# Stepwise mutation of a minibinder against an S-adenosyl methyltransferase

The target was an S-adenosyl methyltransferase from Micromonosporaceae.

Target sequence: MLDILGNVADSDQPGPAQIVDRFSSAIPSGSYLVLNDSVVTPETVDAVQTARRGGADYHLRTPEQLAGFLDGLETVEPGVVPTPLWRPEPGSRPAALNVYCGVARRP

Starting binder sequence: SLERKEIVRRGQQIVREIVKEEGNGPFVLVITMERSADGKSEGISVAPYPQTKDEEDYEKLLKKLRKILKNFSQEQIQQFLQVLQQ

Co-folded model of the target and the binder:
């Protein structure tokens, strides 16, 4: 697993869109890209609540923002959905609603 | 952490479903984006899942990856390549 840590305000660092573009261009035709968003689980309620009052919940990407990273690829059904709803196991009861994923095929 | 274990688990479930339902392209690449609670930092994880034993597929990928990977630490590069070469 390759981990890239960056400062969101630092324009000199590659952002998510550039990273997705670089790797999607590197994989061979017919390969698939899974784009998965995630949420940091807070260890203290006070720190999270302070950040949320300052707009921290806006750090979760909308499905539209995530879909934009897949432009130029062939989106796989069901498209960008909450991660638990991406082809769930029969009989499962998905819990998380604001964590999104999408799958696309490189043509 | 517990959150990272869940991210890996969900990614693996999606990969299994792609292999089962969509066919077998040479690779599945999982990119997970994770933003800190204060919004000032972002982690991005890239995990390859090879679905091919064709050397040409690996050679094409590694050739393109060399330009991307030179901006990462040797430890990061080794972890990424280890998964590709299993």
């Amino acid at each position: 697993m390759l981990d890239i840590l960056g400062n969101v305000a630092d324009s000199d660092q590659p952002g998510p869109a550039q990273i997705v573009d670089r790797f999607s261009s590197a994989i061979p035709s017919g390969s698939y890209l899974v784009l998965n968003d995630s949420v940091v689980t807070p260890e203290t309620v006070d720190a999270v609540q302070t950040a949320r009052r300052g707009g921290a919940d806006y750090h979760l990407r909308t499905p539209e923002q995530l879909a934009g990273f897949l432009d130029g690829l062939e989106t796989v059904e069901p498209g960008v959905v909450p991660t638990p709803l991406w082809r769930p196991e029969p009989g499962s009861r998905p819990a998380a609603l604001n964590v999104y994923c999408g799958v696309a095929r490189r043509p | 952490s517990l959150e990272r274990k869940e991210i890996v688990r969900r990614g693996q479930q999606i990969v299994r479903e792609i292999v089962k339902e969509e066919g077998n392209g040479p690779f599945v690449l999982v990119i997970t984006m994770e933003r800190s609670a204060d919004g000032k930092s972002e982690g991005i994880s890239v995990a390859p899942y090879p679905q091919t034993k064709d050397e040409e597929d690996y050679e094409k990928l590694l050739k393109k990856l060399r330009k991307i990977l030179k901006n990462f630490s040797q430890e990061q590069i080794q972890q990424f390549l280890q998964v590709l070469q299993q």

All structures and outcomes described here were computed, and none reflects a measured affinity.

## Step 1. E22Q/L29A/F72H/Q79A

Leu29, on the binder's first strand, packed against target Phe23, Ile27 and Leu33. Binder Glu22 formed a salt bridge with target Arg87, Phe72 rested on target Leu2 and Ile4, and Gln79 grazed the target's N-terminus.

The variant scored far below the starting design and was dropped. The model could not place it reliably. Losing both nonpolar bulk and a charge pair may have been responsible.

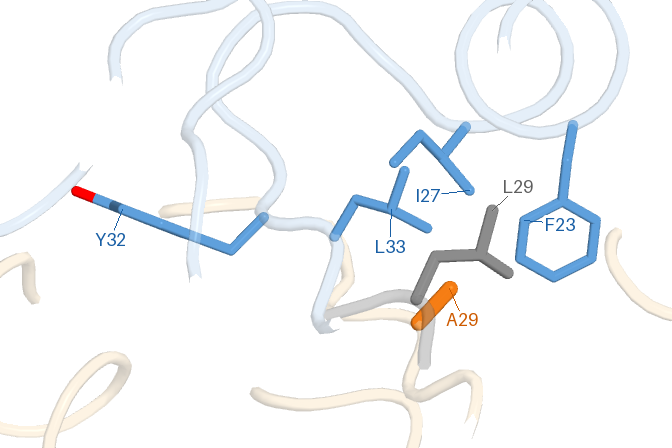
L29A beside target Phe23, Ile27, Tyr32 and Leu33, with the old side chain gray, the new one orange and target residues blue. These views use one predicted model apiece and draw its polar contacts as dashes; the discussion ignores those that don't recur across predictions.

## Step 2. G11L/F27Y/L65I

Gly11, in the binder's first helix, had no stable contact. Phe27, on the first strand, lay against target Pro28, and Leu65, in the second helix, against target Phe23.

By the model, this variant was more likely to bind, and it became the best design so far. Tyr27 and Ile65 preserved those contacts, while Leu11 reached target Asn36. Leucine adds surface and favors a helix more than glycine does, a plausible benefit that was not tested alone.

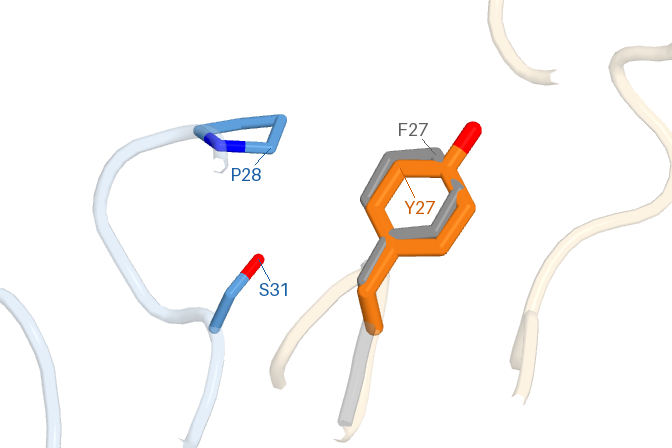
F27Y beside target Pro28 and Ser31.

## Step 3. L29Q/E42L/G43I

Binder Leu29 packed on target Phe23 and Ile27. On the second strand, Glu42 paired with target Arg61, despite lying near target Asp10 and Asp37, and Gly43 brushed target Val8.

The result fell far below the best design so far, with no dependable pose. A polar amide probably suited the greasy site at position 29 poorly, and Leu42 could not form a salt bridge.

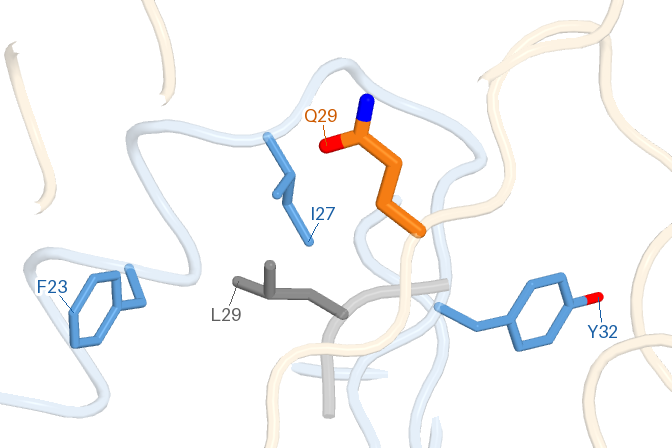
L29Q overlaid on the earlier pose, with target Phe23, Ile27 and Tyr32.

## Step 4. I18V/E22M/V28L

Binder Ile18, Glu22 and Val28 all touched Tyr32 on the target's strand. Ile18 also met target Val103, and Glu22 target Val76 and Arg87.

The model rated this combination much less likely to bind. Val18 held its partners and Leu28 added target Leu33, but Met22 retained only packing on Tyr32. Losing the glutamate's salt bridge and its hydrogen bond to the Tyr32 backbone may have mattered, although binder Glu21 took up Arg87.

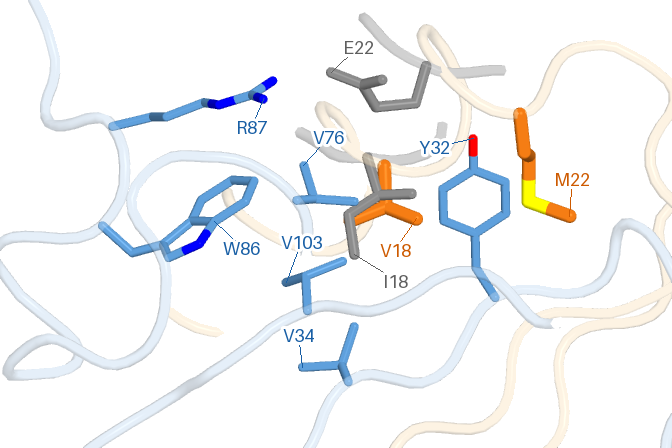
I18V/E22M among target Tyr32, Val76, Arg87 and Val103.

## Step 5. I31L/F72L/Q76E/Q79M

Ile31, on the binder's first strand, packed against target Phe23, Leu33 and Leu35. Phe72 touched target Val8, Gln13 and Ile19; in the following loop, Gln76 met target Val8 and Gln79 had no regular partner.

This set scored above the best design so far and replaced it. Leu31 exchanged target Leu33 for Val20, Leu72 settled on target Pro14 and Ile19, and Glu76 and Met79 made only glancing contacts. Binder Glu17 gained a salt bridge to target Arg87, and Thr32 a hydrogen bond to target Asn36. The leucines may have fitted the target's helix better, though neither was isolated.

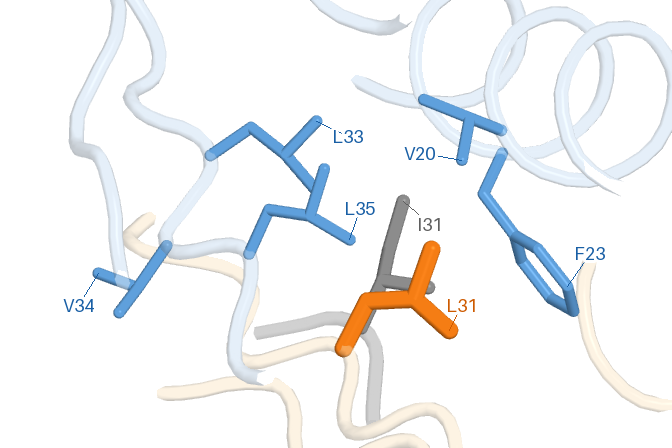
I31L among target Val20, Phe23, Leu33 and Leu35.

## Step 6. L2G/G23H/I44T/P48A

Ile44, on the binder's second strand, covered target Ile19 and Phe23. Binder Leu2, Gly23 and Pro48 made little or no contact.

Binding became much less likely, by the model. Thr44 left both helix residues for target Val8 and a backbone pairing with Asn7, while the other new residues stayed peripheral. The smaller, more polar threonine probably covered the hydrophobic patch less well.

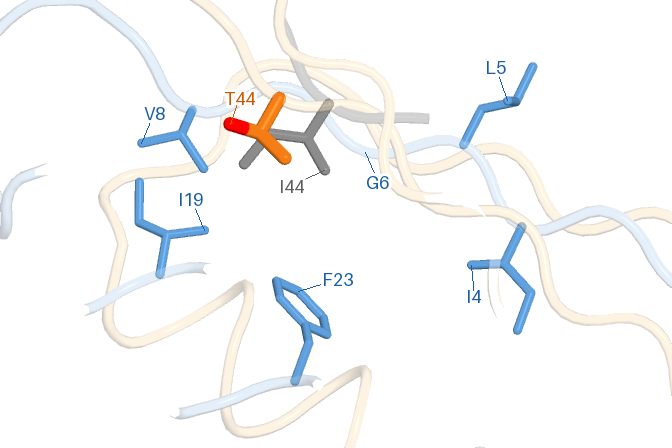
I44T near target Val8, Ile19 and Phe23.

## Step 7. I18F/Y27E/K64R/E75K

Binder Ile18 packed on target Tyr32 and Val103, and Tyr27 on target Pro28. Lys64 touched target Ala26, and Glu75 skimmed target Gln13.

The variant ranked far below the best design so far. Phe18 traded Val103 for Val76, Glu27 lost a hydrogen bond to the target's Ser31 backbone, Arg64 bonded to the Ala26 backbone, and Lys75 was free. Binder Glu17 stopped packing on target Trp86 and Arg87, perhaps displaced by the bulky ring nearby.

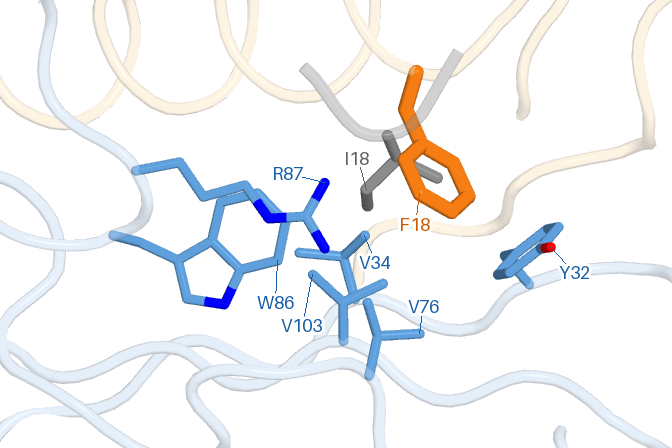
I18F among target Tyr32, Val76, Trp86 and Val103.

## Step 8. E3M/E21Q/R35K/Y49F

Arg35, on the binder's first strand, sat near the like-charged target Arg61. Binder Glu21 grazed target Arg87, while Glu3 and Tyr49 had no lasting contacts.

The variant scored about level with the best design so far, which was retained. Lys35 left the like-charge pairing in place, and Met3 and Phe49 found no partners. In a shifted pose, Gln21 hydrogen-bonded to Arg87, possibly offsetting the loss of binder Glu17's salt bridge.

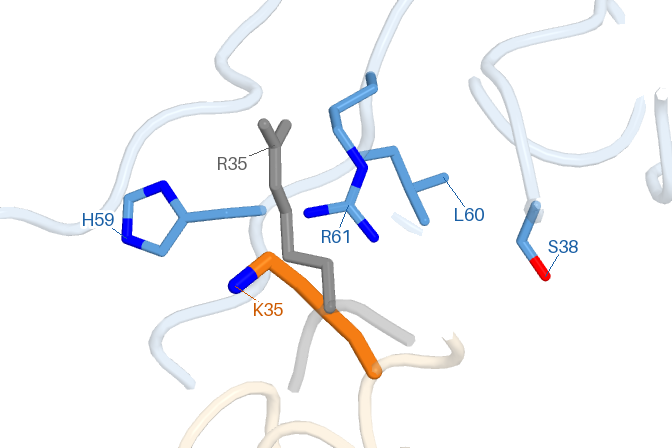
R35K near target His59 and Arg61.

## Step 9. I14L/E22D/A47G

In the binder's first helix, Ile14 packed on target Val34 and Trp86, and Glu22 spanned target Tyr32, Val76 and Arg87. Ala47 lightly touched the target's N-terminal strand.

The model judged the variant far less likely to bind. The pose moved, Leu14 added target Val103, and Gly47 lost contact. Asp22 hydrogen-bonded to Tyr32 but missed Val76 and Arg87, suggesting that position 22 needed reach as well as charge.

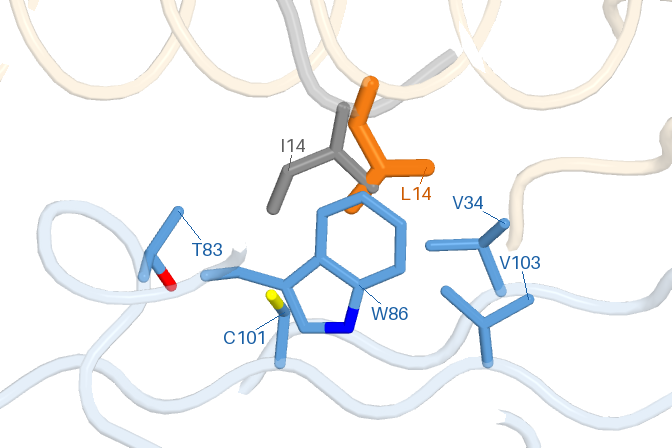
I14L beside target Val34, Trp86 and Val103.

## Step 10. E22N/M79Y/V83F/L84W

Binder Glu22 again started against target Tyr32, Val76 and Arg87. In the C-terminal tail, Met79 and Leu84 brushed the target's N-terminal segment, and Val83 was free.

These mutations scored far below the best design so far. Of the new aromatics, only Trp84 packed appreciably, on target Pro42. Short, neutral Asn22 kept only Tyr32, and binder Glu17 also lost its salt bridge, so weakened contact with Arg87 was a plausible cause.

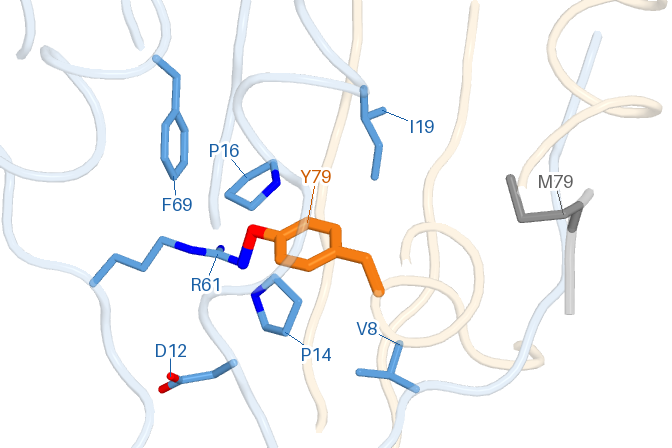
M79Y, with the old binder overlaid on the new pose, near target Val8, Pro14 and Ile19.

## Step 11. E17Q/Y49F/Q85E

Glu17, in the binder's first helix, lay against target Trp86 and Arg87 and formed a salt bridge with the latter. Binder Tyr49 and Gln85 had no consistent partners.

The predicted likelihood of binding was essentially unchanged, and the mutations were not kept. Gln17 preserved the packing, while Phe49 and Glu85 remained unengaged. The pose shifted and binder Glu21 paired with Arg87, apparently standing in for the lost charge.

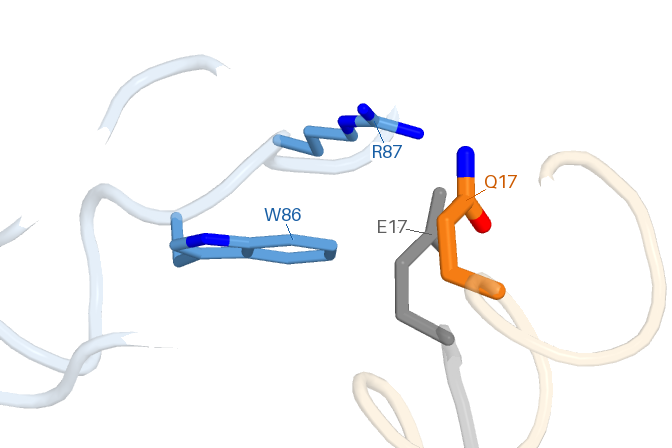
E17Q beside target Trp86 and Arg87.

## Step 12. E17K/L29P/L31M/I68Y

Binder Leu29 and Leu31 both packed on target Phe23 and paired through their backbones with the target's strand. Glu17 bridged to target Arg87, and Ile68 lay on target Arg22 and Phe23.

The variant was far less likely to bind, by the model, and its placement was uncertain. Proline lacks the backbone NH used in strand pairing, and Lys17 would bring a positive charge toward Arg87; either could have contributed.

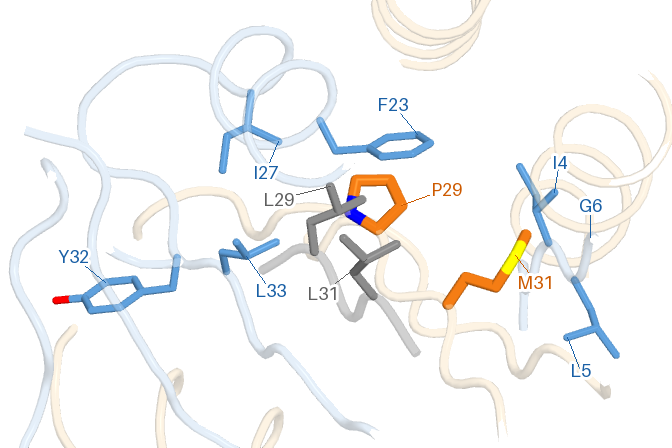
L29P/L31M overlaid on the earlier pose, with target Phe23, Ile27, Tyr32 and Leu33.

## Step 13. R10F/L31W/A37M/Q82L

Binder Arg10 hydrogen-bonded to the backbone of target Pro84, and Leu31 nestled among target Val20, Phe23 and Leu35. Ala37 and Gln82 made only faint contacts.

This design came in far below the best design so far. Phe10 replaced the hydrogen bond with packing on target Pro84 and Pro94, Trp31 exchanged Val20 for Leu5, and Met37 and Leu82 lost contact. The pose shifted and binder Met33 lost its backbone pairing with target Ser38, perhaps because the indole crowded the strand.

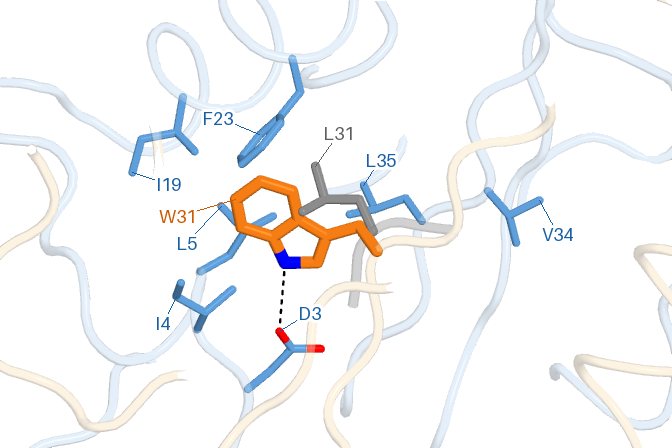
L31W among target Leu5, Phe23 and Leu35.

## Step 14. Y27Q/I68V/M79F

Binder Tyr27 rested on target Pro28, Ile68 packed on target Arg22 and Phe23, and Met79 skimmed target Leu5 and Gly6.

By the model, the variant was much less likely to bind. Gln27 and Val68 retained their partners and Phe79 packed on Gly6, so the mutated sites did not readily explain the drop. Smaller side chains may have buried less surface, and binder Glu22 lost its contact with target Val76.

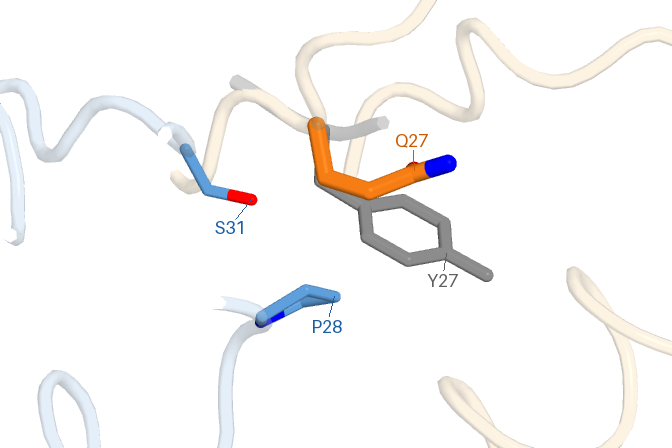
Y27Q beside target Pro28 and Ser31.

## Step 15. L29F/E34R/Y49Q/I65M

On the binder's first strand, Leu29 contacted target Phe23, Ile27 and Leu33, and Glu34 target Ser38 and Val40. Ile65 only grazed target Phe23, and Tyr49 was free.

The combination scored far below the best design so far. In a shifted pose, Phe29 swapped Leu33 for Ser31, Arg34 left both partners, and Gln49 stayed free. Met65 gained packing on target Phe23, Ala26 and Ile27, but this may not have offset the poorer fit along the strand.

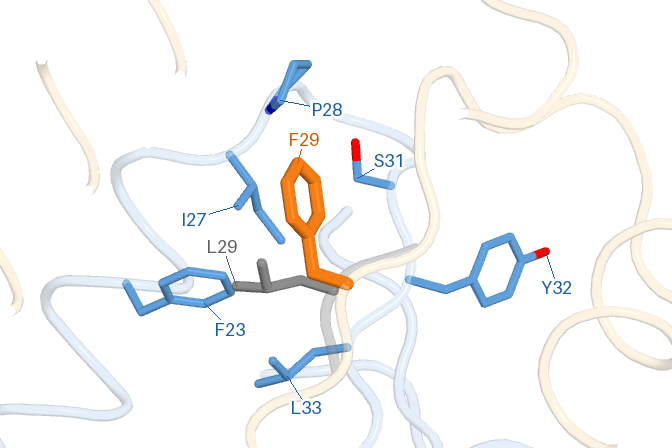
L29F among target Phe23, Ile27, Ser31 and Leu33.

## Step 16. S1V/E34K/S36N

Binder Glu34 packed on Ser38 and Val40 in the target's strand, whereas Ser1 and Ser36 had no stable contacts.

The model found this variant far less likely to bind. Val1 and Asn36 made slight contacts. Lys34 formed a salt bridge with target Asp3 but, like Arg34, abandoned Ser38 and Val40, suggesting that a basic side chain here was drawn away from useful packing.

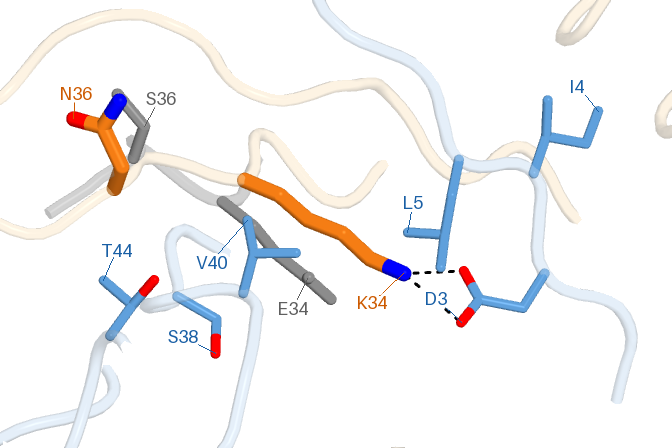
E34K/S36N near target Asp3, Ser38, Val40 and Thr44.

## Step 17. R4A/L29W/L84I

Binder Leu29 sat among target Phe23, Ile27 and Leu33. Arg4 brushed target Val40, and Leu84 target Leu2.

The variant placed far below the best design so far. Ala4 packed on target Gln49 and Arg52, and Ile84 lost contact. Trp29 kept its backbone pairing but missed Leu33, while neighboring binder Pro26 and Tyr27 lost contacts with target Pro28 and Ser31, respectively. The ring was probably too large for the site.

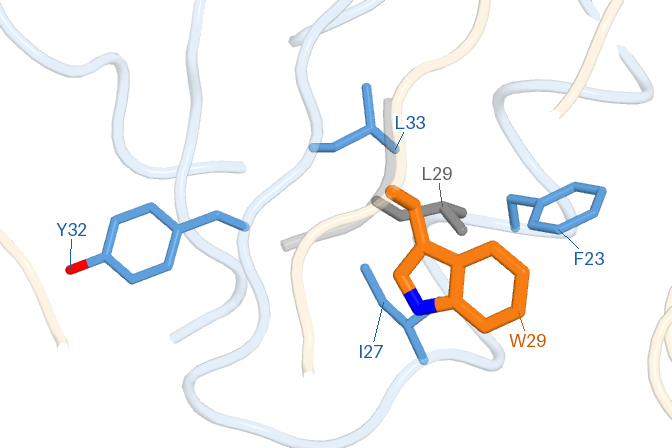
L29W among target Phe23, Ile27, Tyr32 and Leu33.

## The best design and what the target favors

The best design overall came from step 5. It carried G11L/F27Y/I31L/L65I/F72L/Q76E/Q79M, scored above the starting design and had a confidently predicted interface.

Final binder sequence: SLERKEIVRRLQQIVREIVKEEGNGPYVLVLTMERSADGKSEGISVAPYPQTKDEEDYEKLLKKIRKILKNLSQEEIQMFLQVLQQ

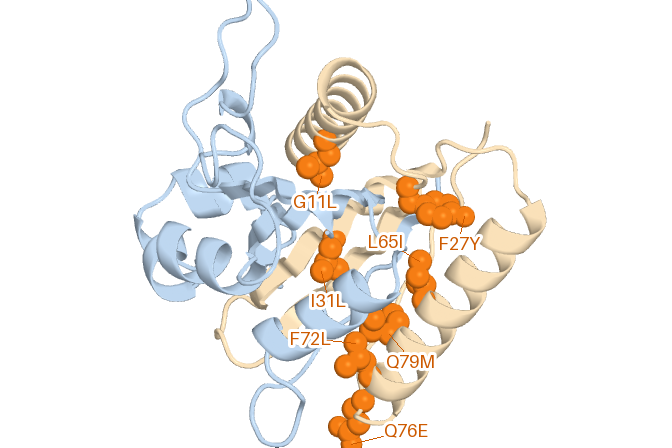
The whole final complex, with the target pale blue, the binder pale orange and side chains that differ from the start as orange spheres.

The predictions favor a binder strand, residues 27–33, whose backbone pairs with the target's strand from Tyr32 to Ser38. They favor medium aliphatic side chains around target Phe23 and Ile19: binder Leu29, Leu31, Ile44, Ile68 and Leu72. An aromatic residue at binder position 27 suits target Pro28.

In the binder's first helix, the preferred arrangement has Leu11 on target Asn36, Ile14 on Val34 and Trp86, and Ile18 on Tyr32 and Val103. Binder Glu22 supplies both length and charge toward target Arg87, while position 17 accepts glutamate or glutamine.

The predictions disfavor replacing binder Leu29 or Glu22, since every variant that did so scored far lower. They also weigh against large rings at binder positions 18 and 31, threonine at 44, and positive charge at 17 or 34. Because mutations were always made in groups, these preferences for individual positions remain inferences.